The target is the sulfur relay protein DsrC from a Gammaproteobacteria bacterium: MIMLNINVSTTTTAHRCYQLLDAEGFLIDPYDWSPAFTEARAAERQLELTEKHWQLISLIRHKYLILGAIPPMRSVCKAIGFEKHELKEQFGSCLDIWRLAGLPYPGEEAKTYMS

The starting design is a 77-residue helical minibinder: SKELARAVSRLGISMQNAVKYLEDKGDLEQLRVLKEQFKSVAERLKATGNERAYALFMEYAKDLEDLIEEMEAEAAQ

Structure prediction before any mutation:
Amino acid sequence: MIMLNINVSTTTTAHRCYQLLDAEGFLIDPYDWSPAFTEARAAERQLELTEKHWQLISLIRHKYLILGAIPPMRSVCKAIGFEKHELKEQFGSCLDIWRLAGLPYPGEEAKTYMS
Amino acid sequence: SKELARAVSRLGISMQNAVKYLEDKGDLEQLRVLKEQFKSVAERLKATGNERAYALFMEYAKDLEDLIEEMEAEAAQ
Repeated sequence: MIMLNINVSTTTTAHRCYQLLDAEGFLIDPYDWSPAFTEARAAERQLELTEKHWQLISLIRHKYLILGAIPPMRSVCKAIGFEKHELKEQFGSCLDIWRLAGLPYPGEEAKTYMS
Repeated sequence: SKELARAVSRLGISMQNAVKYLEDKGDLEQLRVLKEQFKSVAERLKATGNERAYALFMEYAKDLEDLIEEMEAEAAQ
């Protein structure tokens, strides 16, 4: 069962995005993603998306779609220039980055890895 | 098959959790062993024609190699 978090929003794109999430807030089909999805999810967190954020999201999505699996998150974040404390302060965890990037539920063991 | 792909993915993540545990312990010797295990799995996956899984495990091995180098440099300070 898909659980949707409905937020009263002034944007139509934000409303559509919430219908496509699983119960833990991951996008069910990664091909439903658009930049507007990430913008809507960032607005929920009051996160200002910088070029650095877009580079991270693009790299994570690219590697996931090529590999069919979770890339080495440490390397990906370092390649863009994020330090560990920045990631925690801005996102909370790698799971939150994964949600923001519009990628599907990563699996129970992956939640441990990405926490 | 999809079942095989999921099993391979779960194995990779289980090994990454082992990396996290060994890193916390500072156990460089076991991290080096685990790096070779990533490469060994990668070679077996390549031999079966699974190029995506091969690439994934080689990326994991490279990341672990970089981590080990960082830990070695830190220990030498």

The site spans DsrC's K63 to K78 and E109 to S115, offering hydrophobic side chains, exposed backbone and several charges. Binder helix 1 lies mainly against the later stretch, and helix 3 against the earlier one. All structures and outcomes here are computed, not measured. Each trial edits the incumbent, the best design so far.

## Trial 1: S14T and A55L

Binder S14 hydrogen-bonds to target E109, and binder A55 grazes target L67. Should we expect S14T with A55L to boost binding? No, expect about the same. Threonine keeps the hydroxyl and its bond, while leucine finds no lasting contact. The starting design stays.

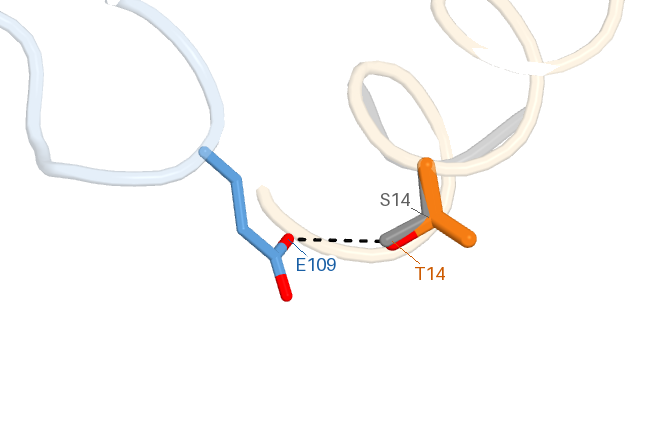
S14T beside target E109, with the old side chain gray, the new one orange and target residues blue. Dashes in these pictures mark polar contacts in a single prediction; the text goes by what most predictions agree on, which may be fewer bonds.

## Trial 2: L4H

Binder L4, early in helix 1, has no steady contact with DsrC. Is L4H deleterious? Yes, predicted binding falls sharply. Histidine makes no contact either, but helix 3 loses its hold on target I66 and A69. The leucine may support the binder's own fold.

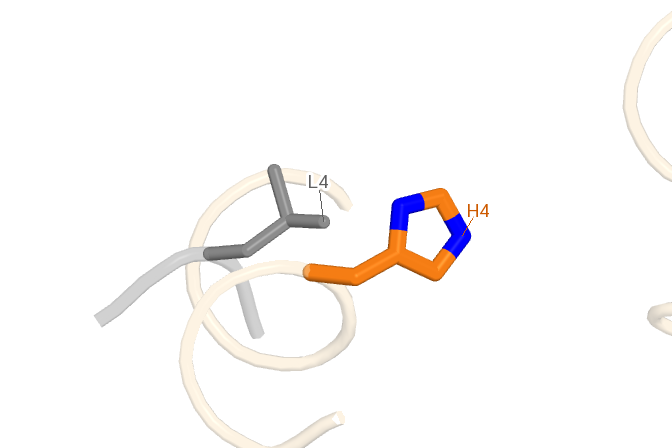
L4H, with no target residue close enough to draw.

## Trial 3: R52D and L56I

On helix 3, binder R52 hydrogen-bonds to target I66's backbone, and binder L56 rests against target L67 and A69. What do R52D and L56I do to modelled binding? They impair it greatly. Aspartate cannot donate that bond, and isoleucine keeps only the A69 contact. Either loss could be responsible.

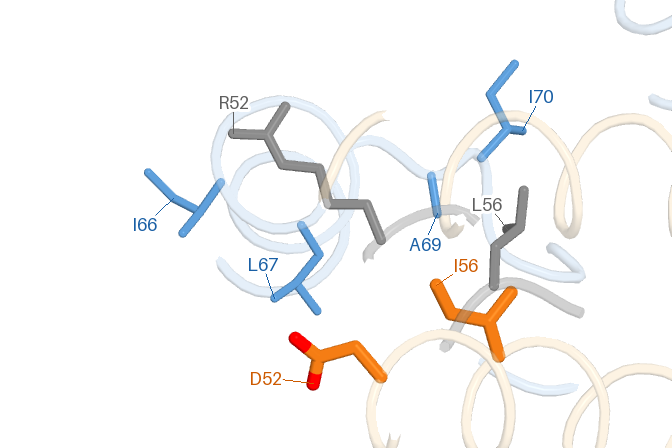
R52D and L56I near target I66, L67, A69 and I70.

## Trial 4: Q16E and E59T

Binder Q16 leans on target Y113, while binder E59 forms a salt bridge with target K63 and touches P72. What happens to predicted affinity with Q16E and E59T? It plunges, and no reliable pose emerges. Removing the salt bridge or placing a charge beside the aromatic ring might each hurt.

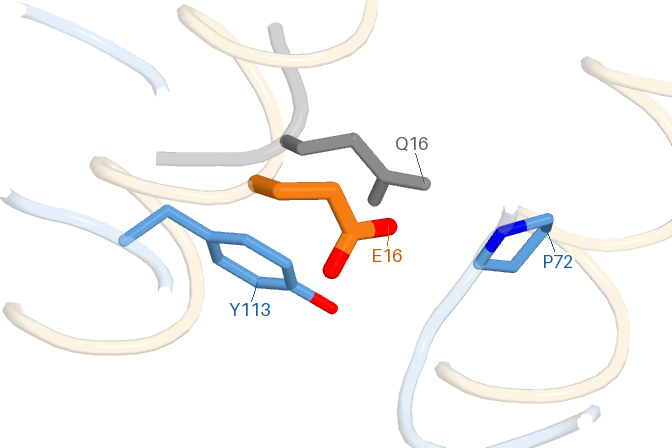
Q16E, with target P72 and Y113.

## Trial 5: Y60D and E70D

Binder Y60 hydrogen-bonds to target I70's backbone and covers P72. Binder E70 pairs with target R74 and K78. Should Y60D with E70D boost binding? No, expect a steep decline. The complex cannot be placed with confidence, so losing the ring and shortening the acid's reach are only possible causes.

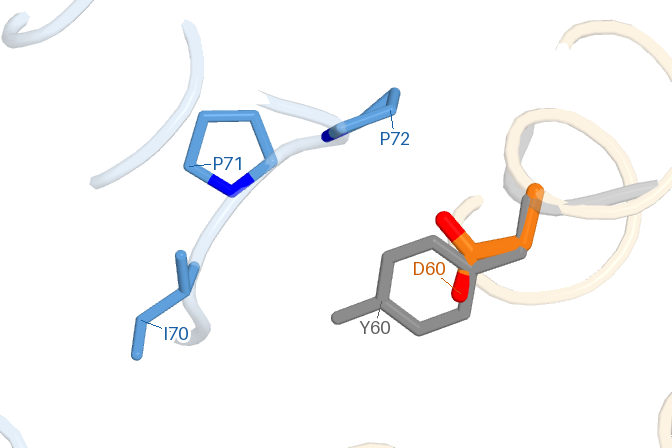
Y60D, laid onto the earlier design's pose, with target I70, P71 and P72.

## Trial 6: R52M

Is it deleterious to make R52M, replacing the binder's hydrogen-bond donor to target I66? Yes, severely so in the prediction. Methionine settles against target I66 and L67 but has no donor for the backbone carbonyl. Hydrophobic contact apparently cannot replace arginine's polar tip.

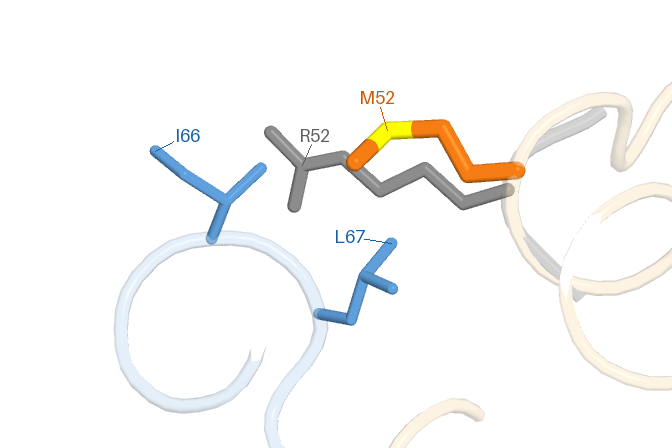
R52M with target I66 and L67, the old binder laid onto the new pose.

## Trial 7: K62L

Binder K62 sits on helix 3 without a stable target contact. What does K62L do to predicted binding? It enhances it, and this variant becomes the incumbent. Leucine does not engage DsrC either, but binder D66 gains salt bridges to target R74 and K78. Perhaps the lysine, one turn away, was competing for that aspartate.

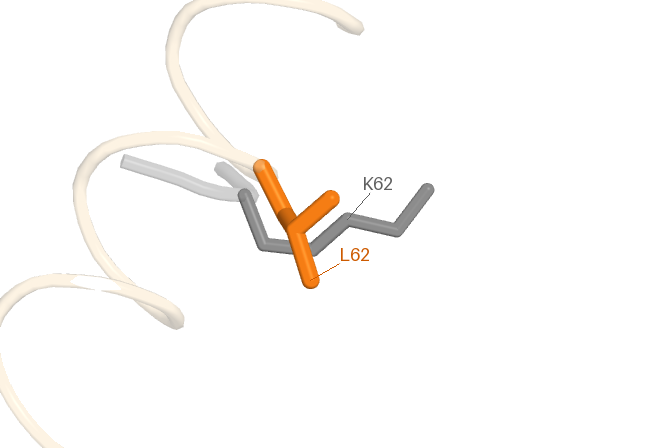
K62L, with no target residue near enough to show.

## Trial 8: S14R

In the new incumbent, binder S14 no longer holds target E109 steadily. What happens to computed affinity with S14R? It rises, and the edit is kept. Arginine lies along E109 and forms a salt bridge, probably supplying reach and charge that serine and threonine lack.

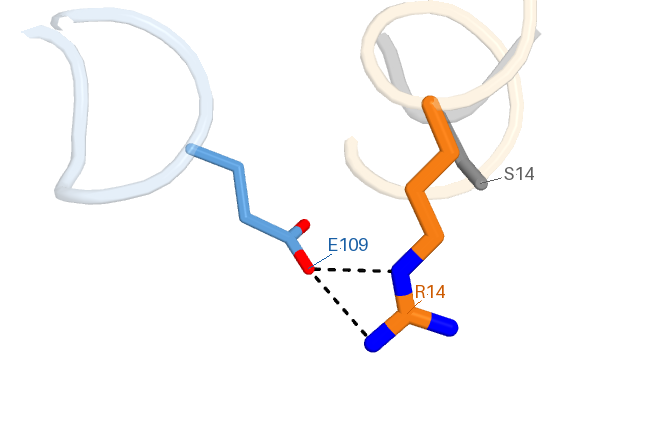
S14R beside target E109.

## Trial 9: R32K

Binder R32, on helix 2, has no regular target partner. Should we expect R32K to boost binding? No, expect little change. Lysine keeps the charge and also stays off the interface. The incumbent stands.

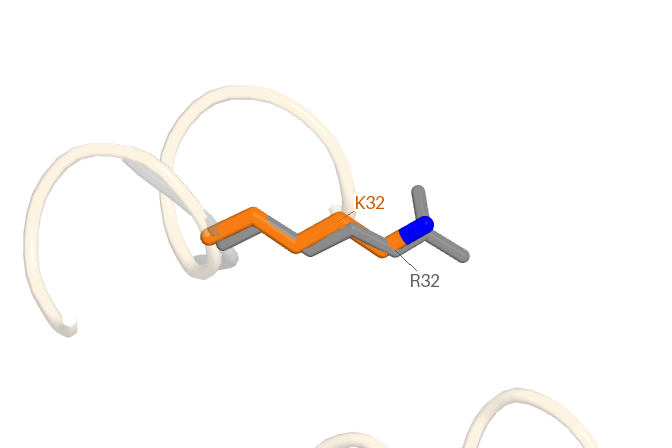
R32K, with no target residue in drawing range.

## Trial 10: L67T

Binder L67, on helix 3, lies against target R74. Is L67T deleterious? Yes, the predicted loss is large. Threonine hydrogen-bonds to R74 and binder E23 gains a salt bridge to it, but binder D63 and D66 lose theirs. Leucine may hold the arginine where both aspartates can reach it.

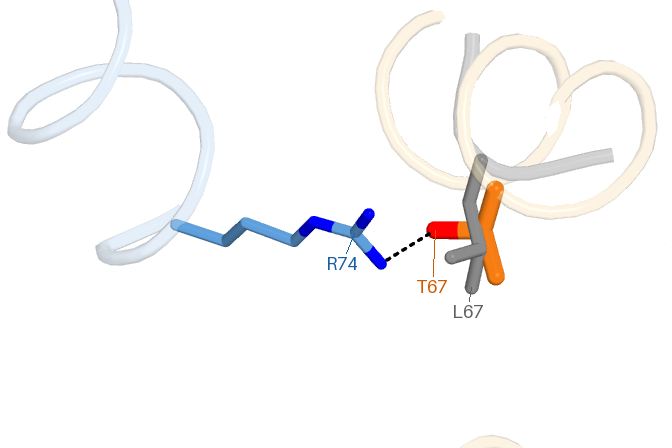
L67T beside target R74.

## Trial 11: D63M

Binder D63 nestles against target P72, R74 and S75, with a salt bridge to R74 and hydrogen bonds to R74 and S75. What does D63M do to modelled binding? It impairs it badly. Methionine still touches P72 and R74 but makes none of those polar links, and binder N17 loses backbone bonds on the far side of the site. The missing charge is a likely cause.

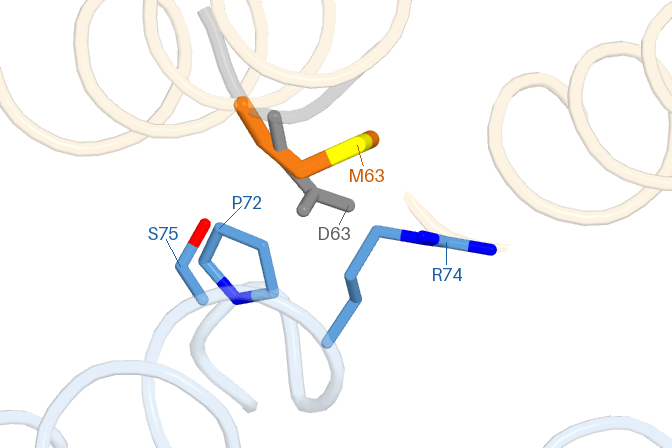
D63M among target P72, R74 and S75.

## Trial 12: R44E

Binder R44, on helix 2, makes no lasting target contact. What happens to predicted affinity when R44E reverses its charge? It holds roughly steady, and the incumbent stays. Glutamate also finds no partner. Binder D63's bond to target S75's backbone disappears, apparently at little cost.

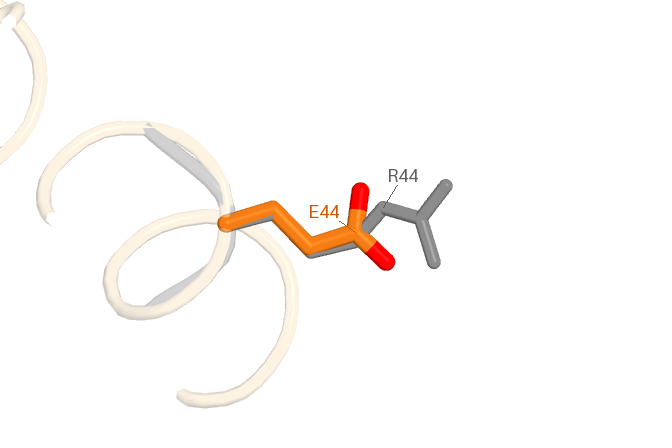
R44E, with no target residue close enough to draw.

## Trial 13: Y60L

Binder Y60 bonds to target I70's backbone and rests on P72. Should Y60L boost binding? No, expect a decline. Leucine keeps the P72 contact but loses the bond, and helix 1 gives up some contacts with target T112 and Y113. Tyrosine's combination of ring and hydroxyl seems to suit this loop.

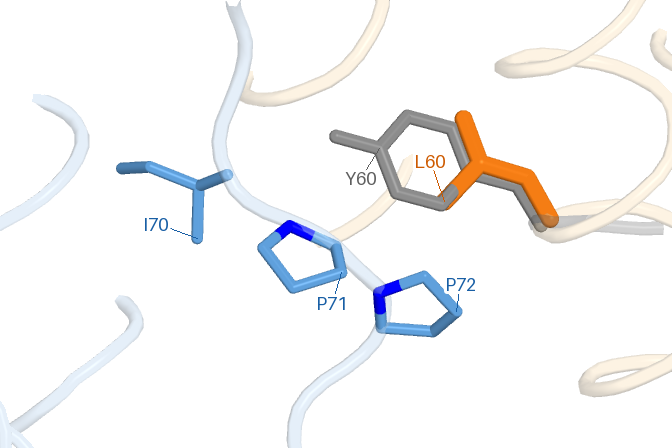
Y60L with target I70, P71 and P72.

## Trial 14: D66E

Binder D66 bridges target R74 and K78. Is D66E deleterious? Yes, predicted binding drops steeply, although glutamate keeps both salt bridges. Binder D63 loses its bond to target S75, but that was harmless in trial 12, so the contacts do not explain the result.

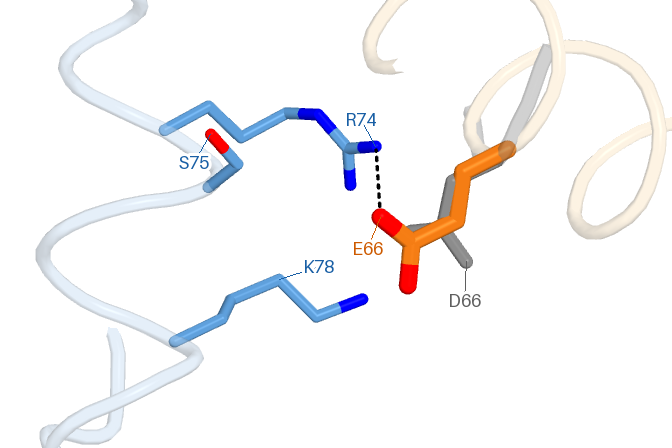
D66E with target R74, S75 and K78.

## Trial 15: R52W

Binder R52 still bonds to target I66's backbone. What does R52W do to computed binding? It weakens it greatly. Tryptophan only brushes target L67, and binder L56 loses its contact there. As with aspartate and methionine, the backbone bond is gone, suggesting a shared cause.

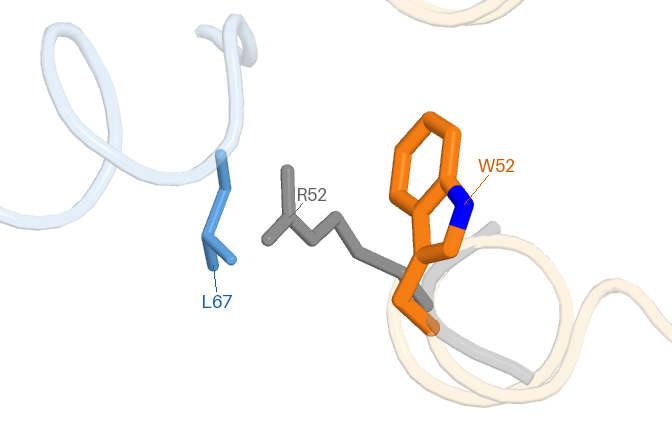
R52W beside target L67, the old binder laid onto the new pose.

## Trial 16: S9A and K39Y

Binder S9, on helix 1, skims target A69, while binder K39, on helix 2, has no steady partner. What happens to predicted affinity with S9A and K39Y? It rises, and both edits enter the incumbent. Neither adds a contact, though binder Q16 gains a hydrogen bond to target Y113. Alanine may steady the helix, but the credit cannot be assigned to one edit.

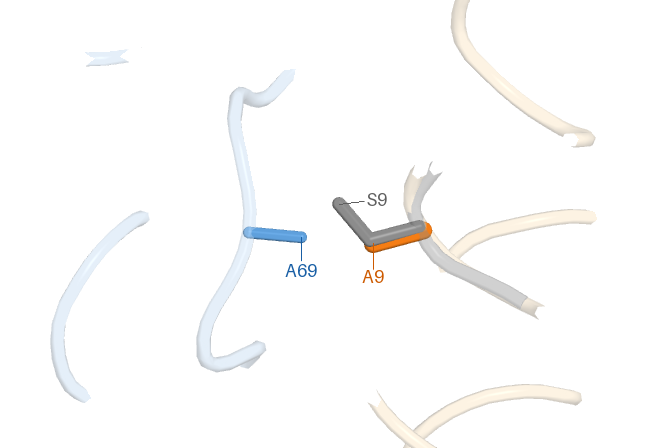
S9A beside target A69.

## Trial 17: Q16Y

Binder Q16 now both touches and hydrogen-bonds to target Y113. Should Q16Y boost binding? No, expect a large decline. Tyrosine keeps the contact without the bond, and binder K20 trades its backbone bonds to target T112 and S115 for one to Y113. The ring may crowd this end of the site.

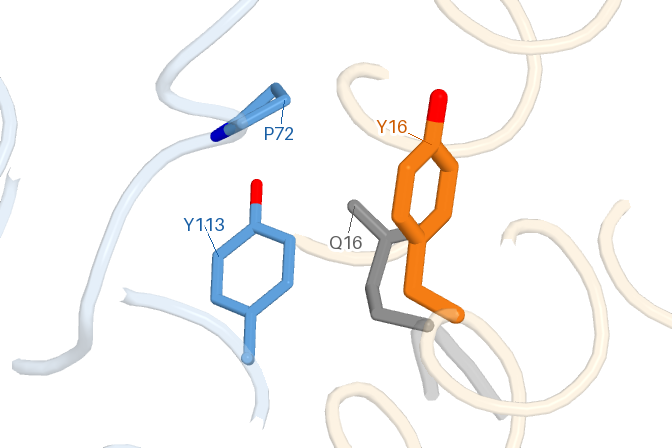
Q16Y with target P72 and Y113.

## Trial 18: D63A

Binder D63 pairs with target R74 and fits against P72 and S75. Is D63A deleterious? Yes, predicted binding falls, though less than with methionine. Alanine touches only P72. Both replacements remove the salt bridge, which points to the charge, and methionine's bulk may add a further penalty.

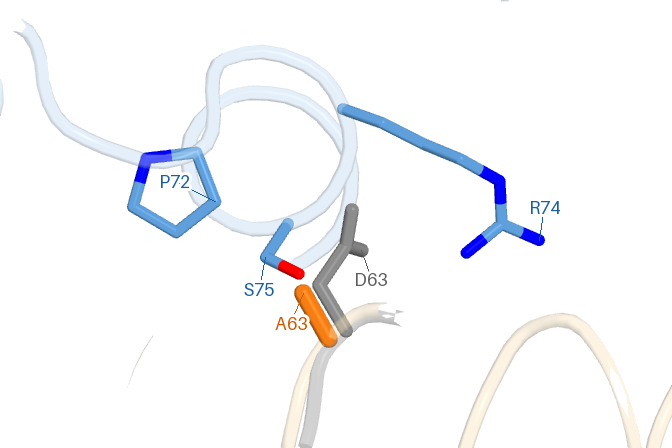
D63A with target P72, R74 and S75.

## The best design

The last incumbent carries S9A, S14R, K39Y and K62L. It is predicted to bind far better than the start, with a confidently modelled interface. Its sequence is: SKELARAVARLGIRMQNAVKYLEDKGDLEQLRVLKEQFYSVAERLKATGNERAYALFMEYALDLEDLIEEMEAEAAQ

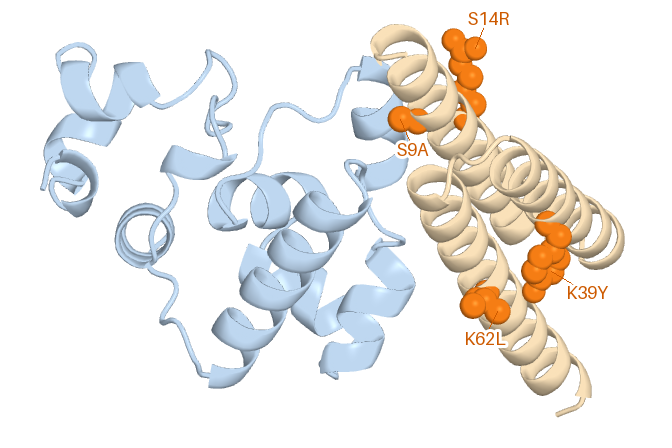
The final complex, with the target pale blue, the binder pale orange and side chains that differ from the start as orange spheres.

## What DsrC wants from a binder

Facing target R74 and K78, the predictions favor an acidic cluster on helix 3: aspartates at binder positions 63 and 66, supported by leucine at 67. Binder E70 joins this cluster and binder E59 pairs with target K63, though neither is tested alone. Along target I66 to P72, they favor side chains that bond to backbone, namely arginine at binder 52 and tyrosine at 60, with binder L56 adding hydrophobic contact.

On helix 1, they favor arginine at 14, which joins binder R10 in pairing with target E109, and glutamine at 16 against target Y113. Binder I13 supplies hydrophobic packing and binder N17 and K20 bond to target backbone, all three untested.

The predictions argue against hydrophobic replacements at binder 52, 60 or 63, a longer acid at 66, threonine at 67 and a bulky ring at 16. Positions off the interface deserve care too: the edits at 32 and 44 change little, but the predictions favor leucine at both 4 and 62.